# Reshaping a nanobody against a DUF4177 protein

The target is a DUF4177 domain-containing protein from Desulfobulbales, and the binder is a 126-residue nanobody. Every structure and binding outcome here is a prediction from modeled complexes, not a measurement.

Target sequence: MKIIIGIFQNKEEVTKFHKYRMLDISSLTEVGPFFSKNQALSWMKELHSQIDNSEVAYIPENGDSKLKWYGFTFEE

Starting nanobody: QVQLVESGGGLVQAGDSLRLSCAASGRTSSINLMAWFRQAPGKEREFVAAIILRIGYTYYADSVRGRFTISKDNAKNTVNLRMNSLKSEDTAIYYCAALTSRRIGNFAAPEEYDYWGQGTQVTVSS

Modelled complex:
């Protein structure tokens, strides 16, 4: 089982991403809120370091500083 | 409905190891996060460790990191807490907690969790 990891602000990002990667939506786990991109990135890096068979697959290029951040995982 | 039953508590000496177990029953397939909390006399309930069951990701309080290990059993309905290098400060009632949501918030906050066990006493003598 491979763990697919990402961070996001809007649920639409996760919806588009899972369809693009043909991931099973029923395997989605969400974590948050994080109050900055850096907090979400820290969570993502720690998760990736703990799980050998994992991929950091989605990080938005830009973000809205007025919105919270979240993490996600899928199982592939 | 989910029921949680802790076991494995007891009286040990400082430096000893102890293994706690939390057995879940009922609608256990809906559990996504399990955690251990503890409460010493006269103190608030404090977070010890948590595990996201589907992915095996673990969190620890700073006071126990490196000494305690949370893990899930192959039976999938049991979560264990291995406690090494026990100190008198670890004396407390240990509680198992579970969250059924796939949206995980502040896992160190007791109010995050839906279900609680009745606790098991751990006493560490010097």
């Amino acid at each position: 089982m491979k763990i697919i990891i990402g961070i996001f602000q809007n649920k639409e990002e996760v919806t588009k991403f899972h369809k693009y990667r043909m991931l099973d939506i029923s395997s989605l786990t969400e974590v948050g809120p994080f109050f900055s991109k850096n907090q979400a990135l820290s969570w993502m890096k720690e998760l990736h370091s703990q799980i050998d068979n994992s991929e950091v697959a989605y990080i938005p290029e830009n973000g809205d500083s007025k919105l919270k951040w979240y993490g996600f995982t899928f199982e592939e | 409905q989910v029921q949680l039953v802790e076991s494995g508590g007891g009286l040990v000496q400082a430096g000893d190891s102890l293994r706690l177990s939390c057995a879940a029953s009922g609608r256990t397939s809906s559990i996504n996060l399990m955690a251990w909390f503890r409460q010493a006399p006269g103190k608030e309930r404090e977070f010890v460790a948590a595990i996201i069951l589907r992915i095996g990701y673990t969190y620890y309080a700073d006071s126990v990191r490196g000494r305690f290990t949370i893990s899930k059993d192959n039976a999938k309905n049991t979560v264990n807490l291995r406690m090494n290098s026990l100190k008198s400060e670890d004396t407390a009632i240990y509680y198992c907690a579970a969250l059924t949501s796939r949206r995980i918030g502040n896992f160190a906050a007791p109010e995050e969790y839906d279900y609680w066990g009745q606790g098991t006493q751990v006493t560490v003598s010097s």

The site includes a target strand around Thr29 and Glu30, a helix bearing Trp43, Glu46, Leu47 and Gln50, and strand residues Ile3 and Glu75. The nanobody's CDR3 loop lies along the first strand, while CDR2 meets the rest. All replacements are in the nanobody, numbered sequentially rather than by an antibody scheme.

## Tyrosine 57 to phenylalanine, phenylalanine 107 to aspartate

The model says that changing tyrosine 57 to phenylalanine and phenylalanine 107 to aspartate strengthens the interface. In CDR2, the ring sheds its hydroxyl but still rests on target Trp43, Glu46, Leu47 and Gln50, while binder Ile55 loses target Ile51. Position 107, in CDR3, makes no lasting contact either way. The contacts do not reveal which replacement helps, and both carry forward in the running best.

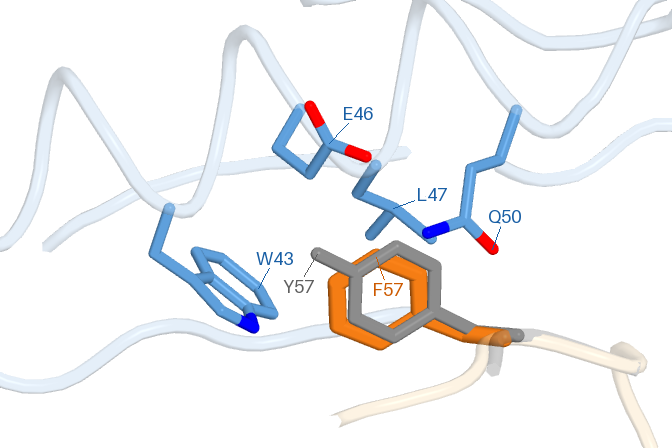
Tyrosine 57 to phenylalanine beside target Trp43, Glu46, Leu47 and Gln50, with the old side chain gray, the new one orange and target residues blue. Dashes in these pictures mark polar contacts in a single prediction; a bond that most other predictions lack is treated as absent in the text.

## Isoleucine 55 to leucine, glycine 105 to aspartate

Against the running best, isoleucine 55 to leucine with glycine 105 to aspartate lowers predicted affinity. Leu55 keeps target Ile3 but trades Leu47 for Thr73, and Asp105 only grazes target Gly32 and Pro33. Leucine's different branching may fit this nonpolar patch less well, though the aspartate could also contribute.

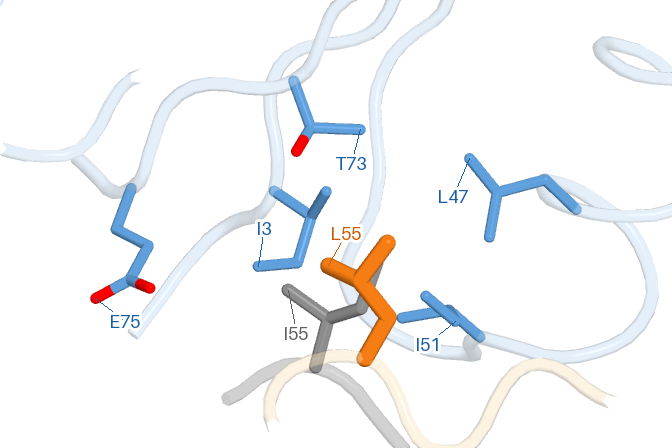
Isoleucine 55 to leucine near target Ile3, Leu47 and Thr73.

## Glycine 56 to tyrosine, asparagine 106 to tyrosine

With glycine 56 to tyrosine and asparagine 106 to tyrosine, the nanobody is expected to bind much less readily. Tyr106 keeps the backbone hydrogen bond to target Gly32 but loses asparagine's packing against Gly32 and Phe34. Tyr56 merely brushes target Gln50, and binder Thr58 loses its hydrogen bonds to that residue, suggesting that added bulk disturbs CDR2.

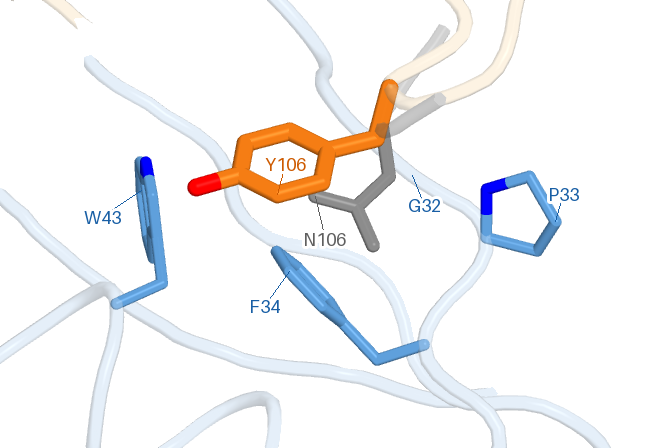
Asparagine 106 to tyrosine near target Gly32, Pro33 and Phe34.

## Isoleucine 52 to asparagine, phenylalanine 57 to valine

The mutant combining isoleucine 52 to asparagine and phenylalanine 57 to valine is predicted to be strongly destabilizing for binding. It yields no reliable complex, so its contacts are unknown. Ile52 only skims target Val31, whereas Phe57 covers a broad stretch of helix, making the lost ring the likelier cause.

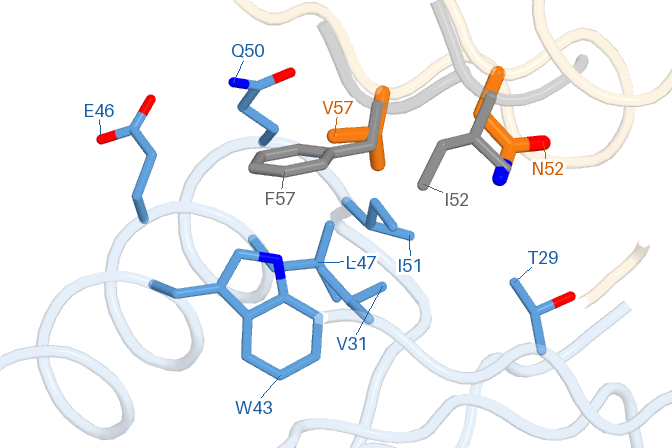
Phenylalanine 57 to valine and isoleucine 52 to asparagine, with target Val31, Trp43, Leu47 and Gln50.

## Isoleucine 55 to valine, arginine 102 to tyrosine

Relative to the running best, isoleucine 55 to valine plus arginine 102 to tyrosine makes a far poorer predicted binder. Val55 exchanges target Leu47 for Thr73. In CDR3, Tyr102 packs against target Leu28 and Glu30 and hydrogen-bonds to Lys11, but loses arginine's bond to the Leu28 backbone. Binder Arg54 also gains contacts with target Ser26 and Ser27. New contacts need not repay lost ones.

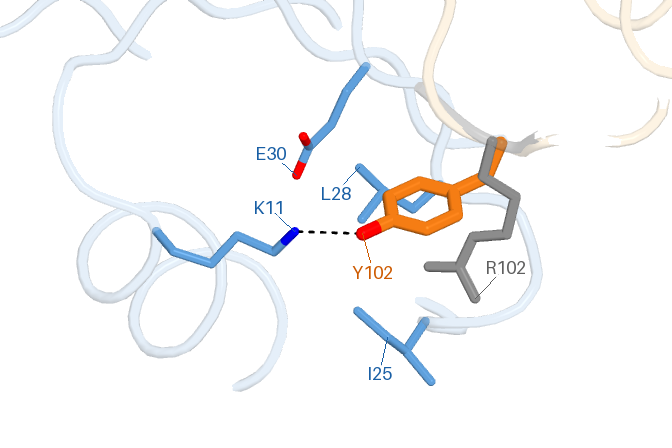
Arginine 102 to tyrosine among target Lys11, Leu28 and Glu30.

## Isoleucine 104 to leucine

In the model, isoleucine 104 to leucine weakens the interface. The backbone hydrogen bonds to target Glu30 and Gly32 persist, as does packing on Thr29, and leucine even adds Val31. These contacts do not explain the loss. Isoleucine branches close to the backbone and favors an extended chain, which may suit pairing with the target strand.

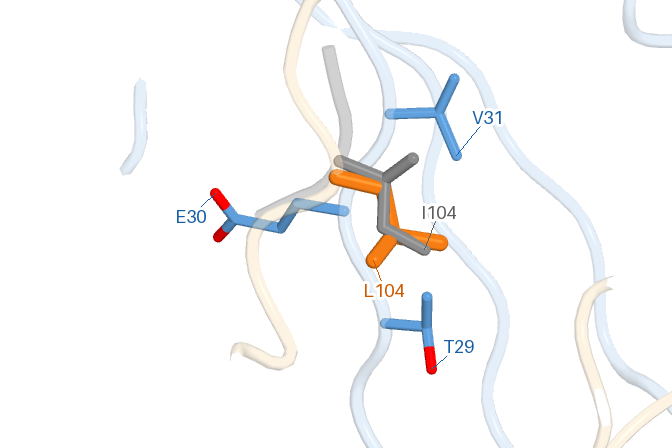
Isoleucine 104 to leucine along target Thr29, Glu30 and Val31.

## Threonine 58 to serine, arginine 102 to tryptophan

Threonine 58 to serine together with arginine 102 to tryptophan sharply lowers predicted affinity, leaving no trustworthy pose. Serine retains a hydroxyl like the one Thr58 offers target Gln50. The greater chemical change is at 102, where a rigid ring may be unable to reach the target's Leu28 backbone as arginine does.

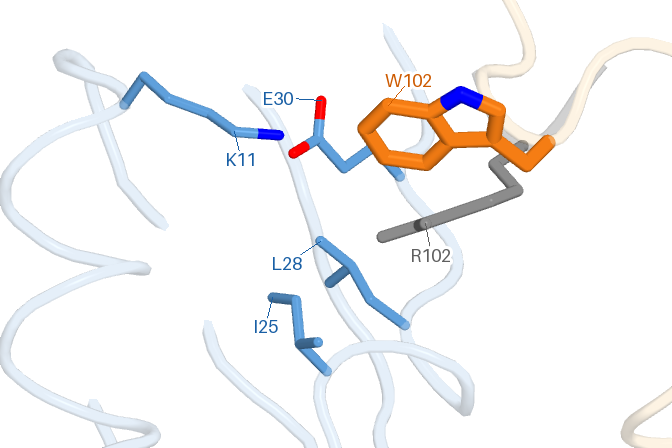
Arginine 102 to tryptophan with target Lys11, Ile25, Leu28 and Glu30.

## Glycine 105 to arginine

After glycine 105 to arginine, the nanobody is expected to bind about as before. Both residues make only glancing contact with target Gly32, so this CDR3 position appears to have room for a long side chain but little to offer it. The running best keeps glycine.

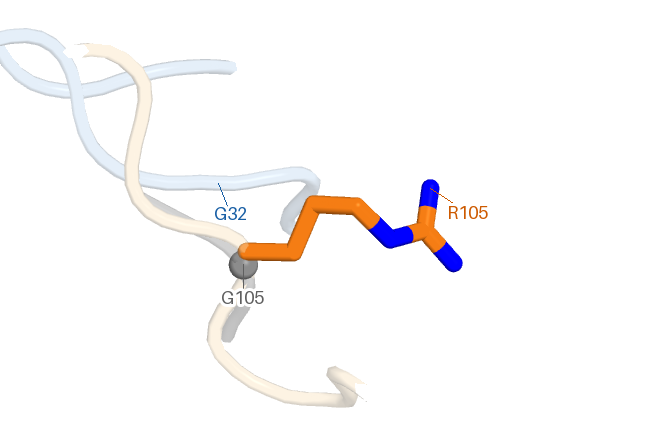
Glycine 105 to arginine beside target Gly32.

## Tyrosine 59 to threonine

For tyrosine 59 to threonine, the computed verdict is strongly stabilizing for binding. Tyr59 hydrogen-bonds to target Trp43 in the starting design but only brushes Trp43 and Val31 in the running best. Thr59 makes no lasting contact, so no new interaction explains the gain. Perhaps removing a bulky, underused ring lets CDR2 settle better. This mutant becomes the running best.

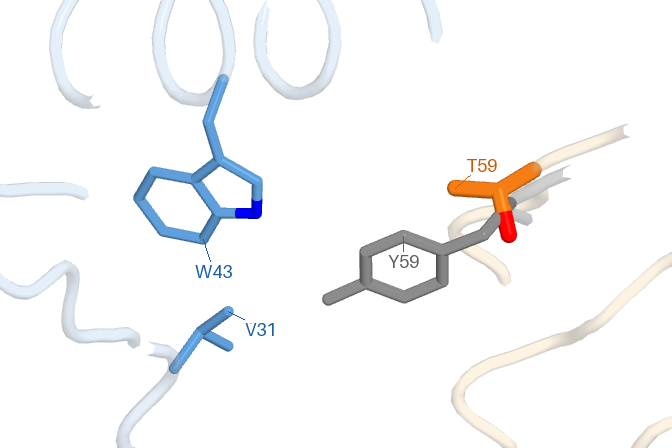
Tyrosine 59 to threonine near target Val31 and Trp43.

## Phenylalanine 57 to threonine, arginine 103 to tyrosine

Changing phenylalanine 57 to threonine and arginine 103 to tyrosine gives a much poorer predicted binder, with no dependable pose. Arg103 packs on target Glu30 but lies near the like-charged Lys11. Any relief from removing that repulsion may be outweighed by putting a small polar residue against the target helix.

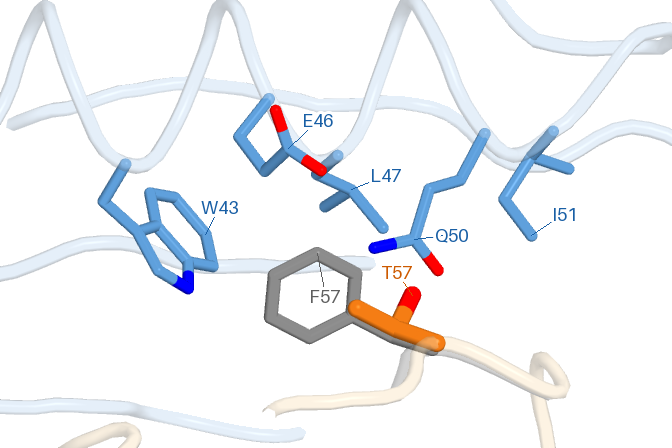
Phenylalanine 57 to threonine, overlaid on the earlier pose, with target Trp43, Glu46, Leu47 and Gln50.

## Glycine 56 to arginine, phenylalanine 57 to tyrosine

The model says glycine 56 to arginine with phenylalanine 57 to tyrosine greatly weakens the interface. Tyr57 keeps the ring's helix contacts, while Arg56 grazes target Gln50 and loses glycine's light touch on Ile51. Since the starting design accommodates Tyr57, suspicion falls mainly on position 56, where the loop may need glycine's small size or flexibility.

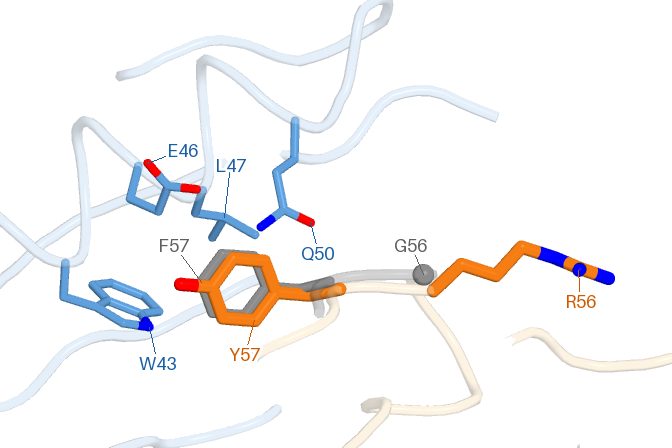
Phenylalanine 57 to tyrosine and glycine 56 to arginine beside target Trp43, Glu46, Leu47 and Gln50.

## Isoleucine 52 to methionine, threonine 58 to lysine

With the running best as baseline, isoleucine 52 to methionine and threonine 58 to lysine raise predicted affinity. Met52 lightly touches target Thr29 as well as Val31, and binder Ile104 regains packing on Thr29. Lys58 gives up threonine's side-chain hydrogen bond to target Gln50 but keeps the backbone one. A snugger fit around Thr29 may help, though neither replacement is tested alone. Both join the running best.

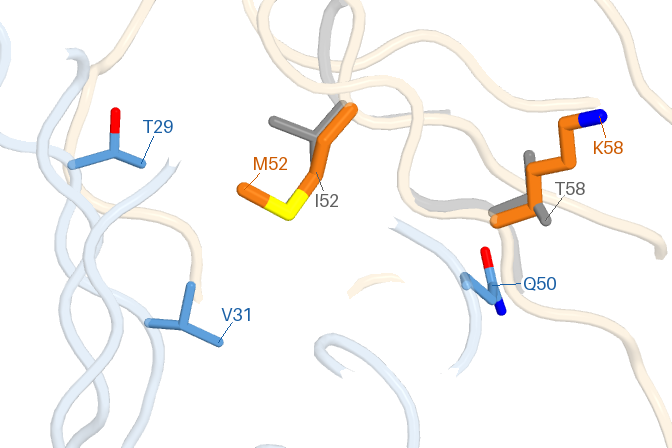
Threonine 58 to lysine and isoleucine 52 to methionine near target Thr29, Val31 and Gln50.

## Isoleucine 55 to valine, phenylalanine 57 to lysine

Given isoleucine 55 to valine and phenylalanine 57 to lysine, the nanobody is expected to bind far less readily. The pose shifts, and neither position holds on to the target. A shorter side chain at 55 and a charged one at 57 probably dismantle the nonpolar packing around target Leu47.

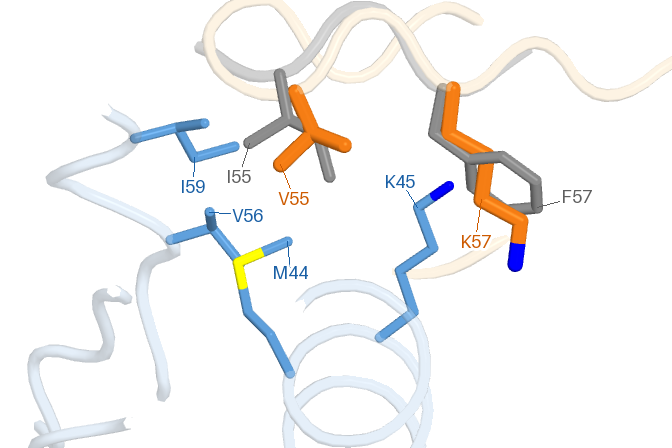
Isoleucine 55 to valine and phenylalanine 57 to lysine, with the binders overlaid, near target Met44, Lys45, Val56 and Ile59.

## Isoleucine 55 to tyrosine, arginine 102 to lysine

Pairing isoleucine 55 to tyrosine with arginine 102 to lysine is computed to destabilize binding severely, and no credible complex emerges. Tyrosine may crowd target Ile3 and Leu47. Lysine preserves the charge but lacks the flat guanidinium group that lets Arg102 spread hydrogen bonds across target Ser27, Leu28 and Thr29. Either could be responsible.

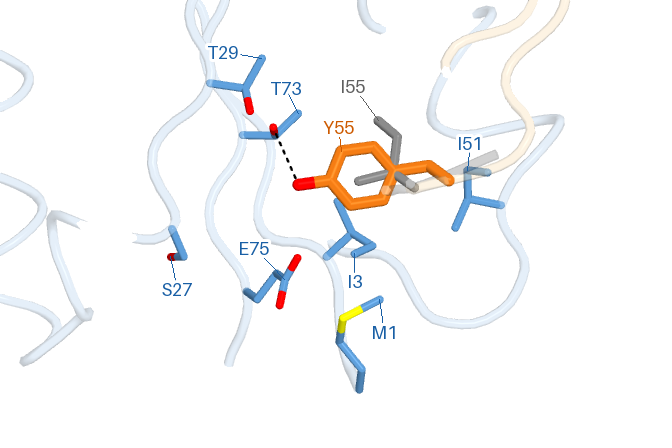
Isoleucine 55 to tyrosine among target Ile3, Ile51, Thr73 and Glu75.

## Lysine 58 to phenylalanine, arginine 102 to histidine

Relative to the running best, lysine 58 to phenylalanine and arginine 102 to histidine make a far poorer predicted binder. Phe58 adds packing on target Gln50, and binder Arg103 picks up target Glu30. His102, however, keeps only the backbone pairing with Glu30. It seems too short to replace arginine's bonds to target Ser27, Leu28 and Thr29.

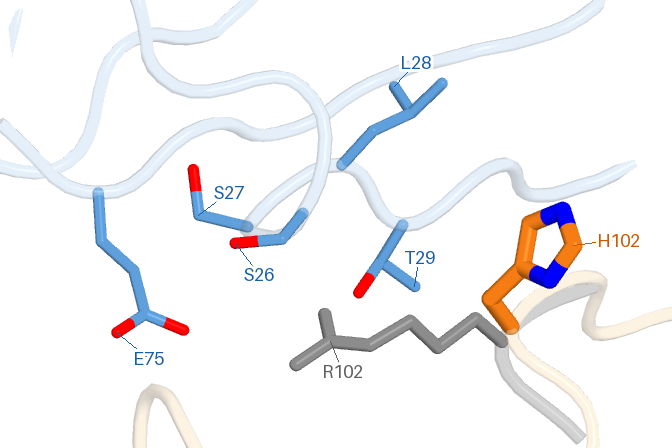
Arginine 102 to histidine beside target Ser27, Leu28 and Thr29.

## Arginine 54 to leucine, isoleucine 104 to tyrosine

In the model, arginine 54 to leucine with isoleucine 104 to tyrosine greatly weakens the interface. Leucine cannot form arginine's salt bridge to target Glu75, and Tyr104 keeps its backbone bonds but moves its packing from target Thr29 to Val31. Binder Ile55 and Arg102 also lose contacts, so the disturbance appears to spread through both loops.

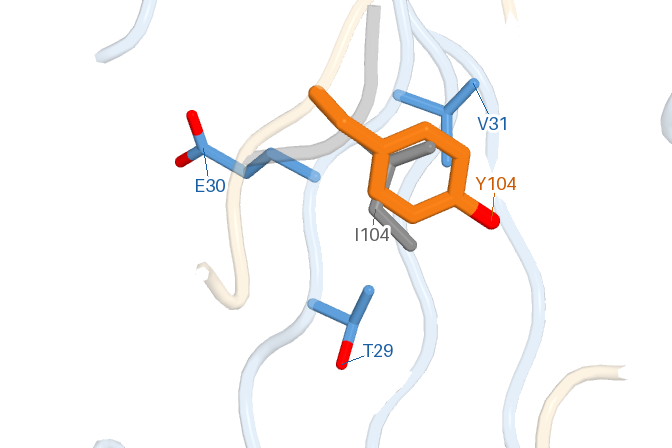
Isoleucine 104 to tyrosine along target Thr29, Glu30 and Val31.

## Glycine 56 to lysine, phenylalanine 57 to aspartate

Glycine 56 to lysine plus phenylalanine 57 to aspartate lowers predicted affinity steeply, and the pose is too uncertain to read. Aspartate would remove the ring from target Trp43 and Leu47 and bring a negative charge near Glu46, while lysine may strain the loop.

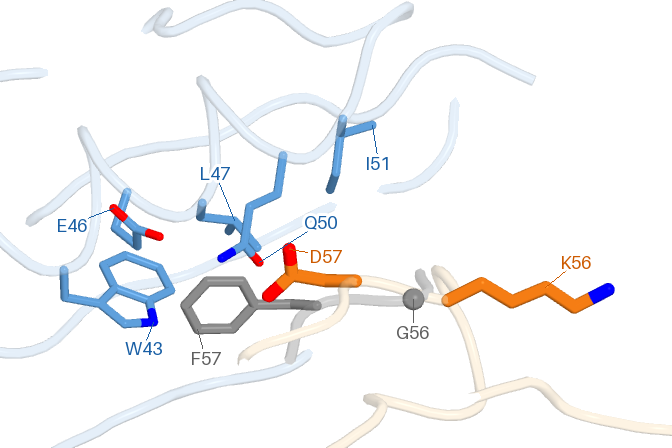
Phenylalanine 57 to aspartate and glycine 56 to lysine with target Trp43, Glu46, Leu47 and Gln50.

## Arginine 102 to phenylalanine

With arginine 102 to phenylalanine, the nanobody is expected to bind much less readily, and the model finds no convincing pose. This lone replacement isolates the importance of position 102. Phenylalanine's ring cannot donate hydrogen bonds, so losing those to target Ser27, Leu28 and Thr29 is the likely cause.

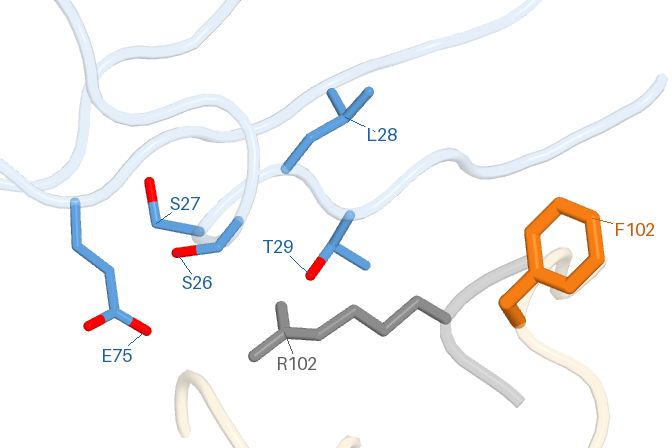
Arginine 102 to phenylalanine near target Ser27, Leu28 and Thr29.

## What this target wants from a binder

The best design carries Met52, Phe57, Lys58, Thr59 and Asp107. It has a confidently modeled interface and is predicted to bind far better than the start.

Final nanobody: QVQLVESGGGLVQAGDSLRLSCAASGRTSSINLMAWFRQAPGKEREFVAAIMLRIGFKTYADSVRGRFTISKDNAKNTVNLRMNSLKSEDTAIYYCAALTSRRIGNDAAPEEYDYWGQGTQVTVSS

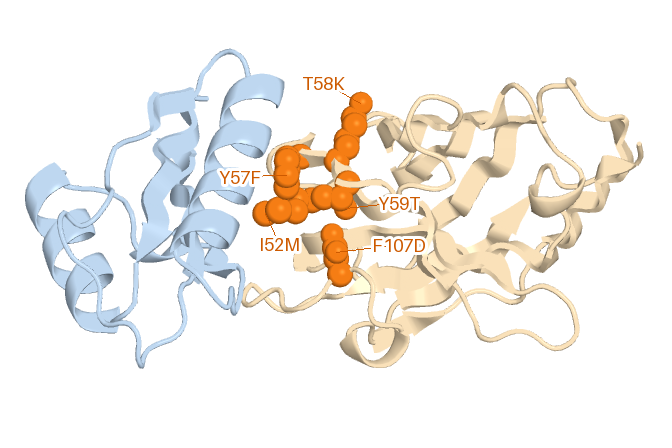
The final complex, with the target pale blue, the binder pale orange and side chains that differ from the start as orange spheres.

In CDR3, the predictions favor arginine at 102 to hydrogen-bond with the target around Ser27 to Thr29, and isoleucine at 104 to pack on Thr29 while its backbone pairs with Glu30 and Gly32.

In CDR2, they favor an aromatic ring at 57 against the target's Trp43 to Gln50 helix, isoleucine at 55 against Ile3 and Leu47, glycine at 56, and arginine at 54 facing Glu75. These preferences come from paired replacements and are less certain. Position 58 keeps its backbone bond to target Gln50 with varied side chains, and threonine clearly outperforms tyrosine at 59.

The predictions argue against replacing Arg102, adding bulk at 56, or putting small or charged residues at 57. They also caution against simply collecting contacts, since the largest modeled gain comes from a side chain that withdraws from the target.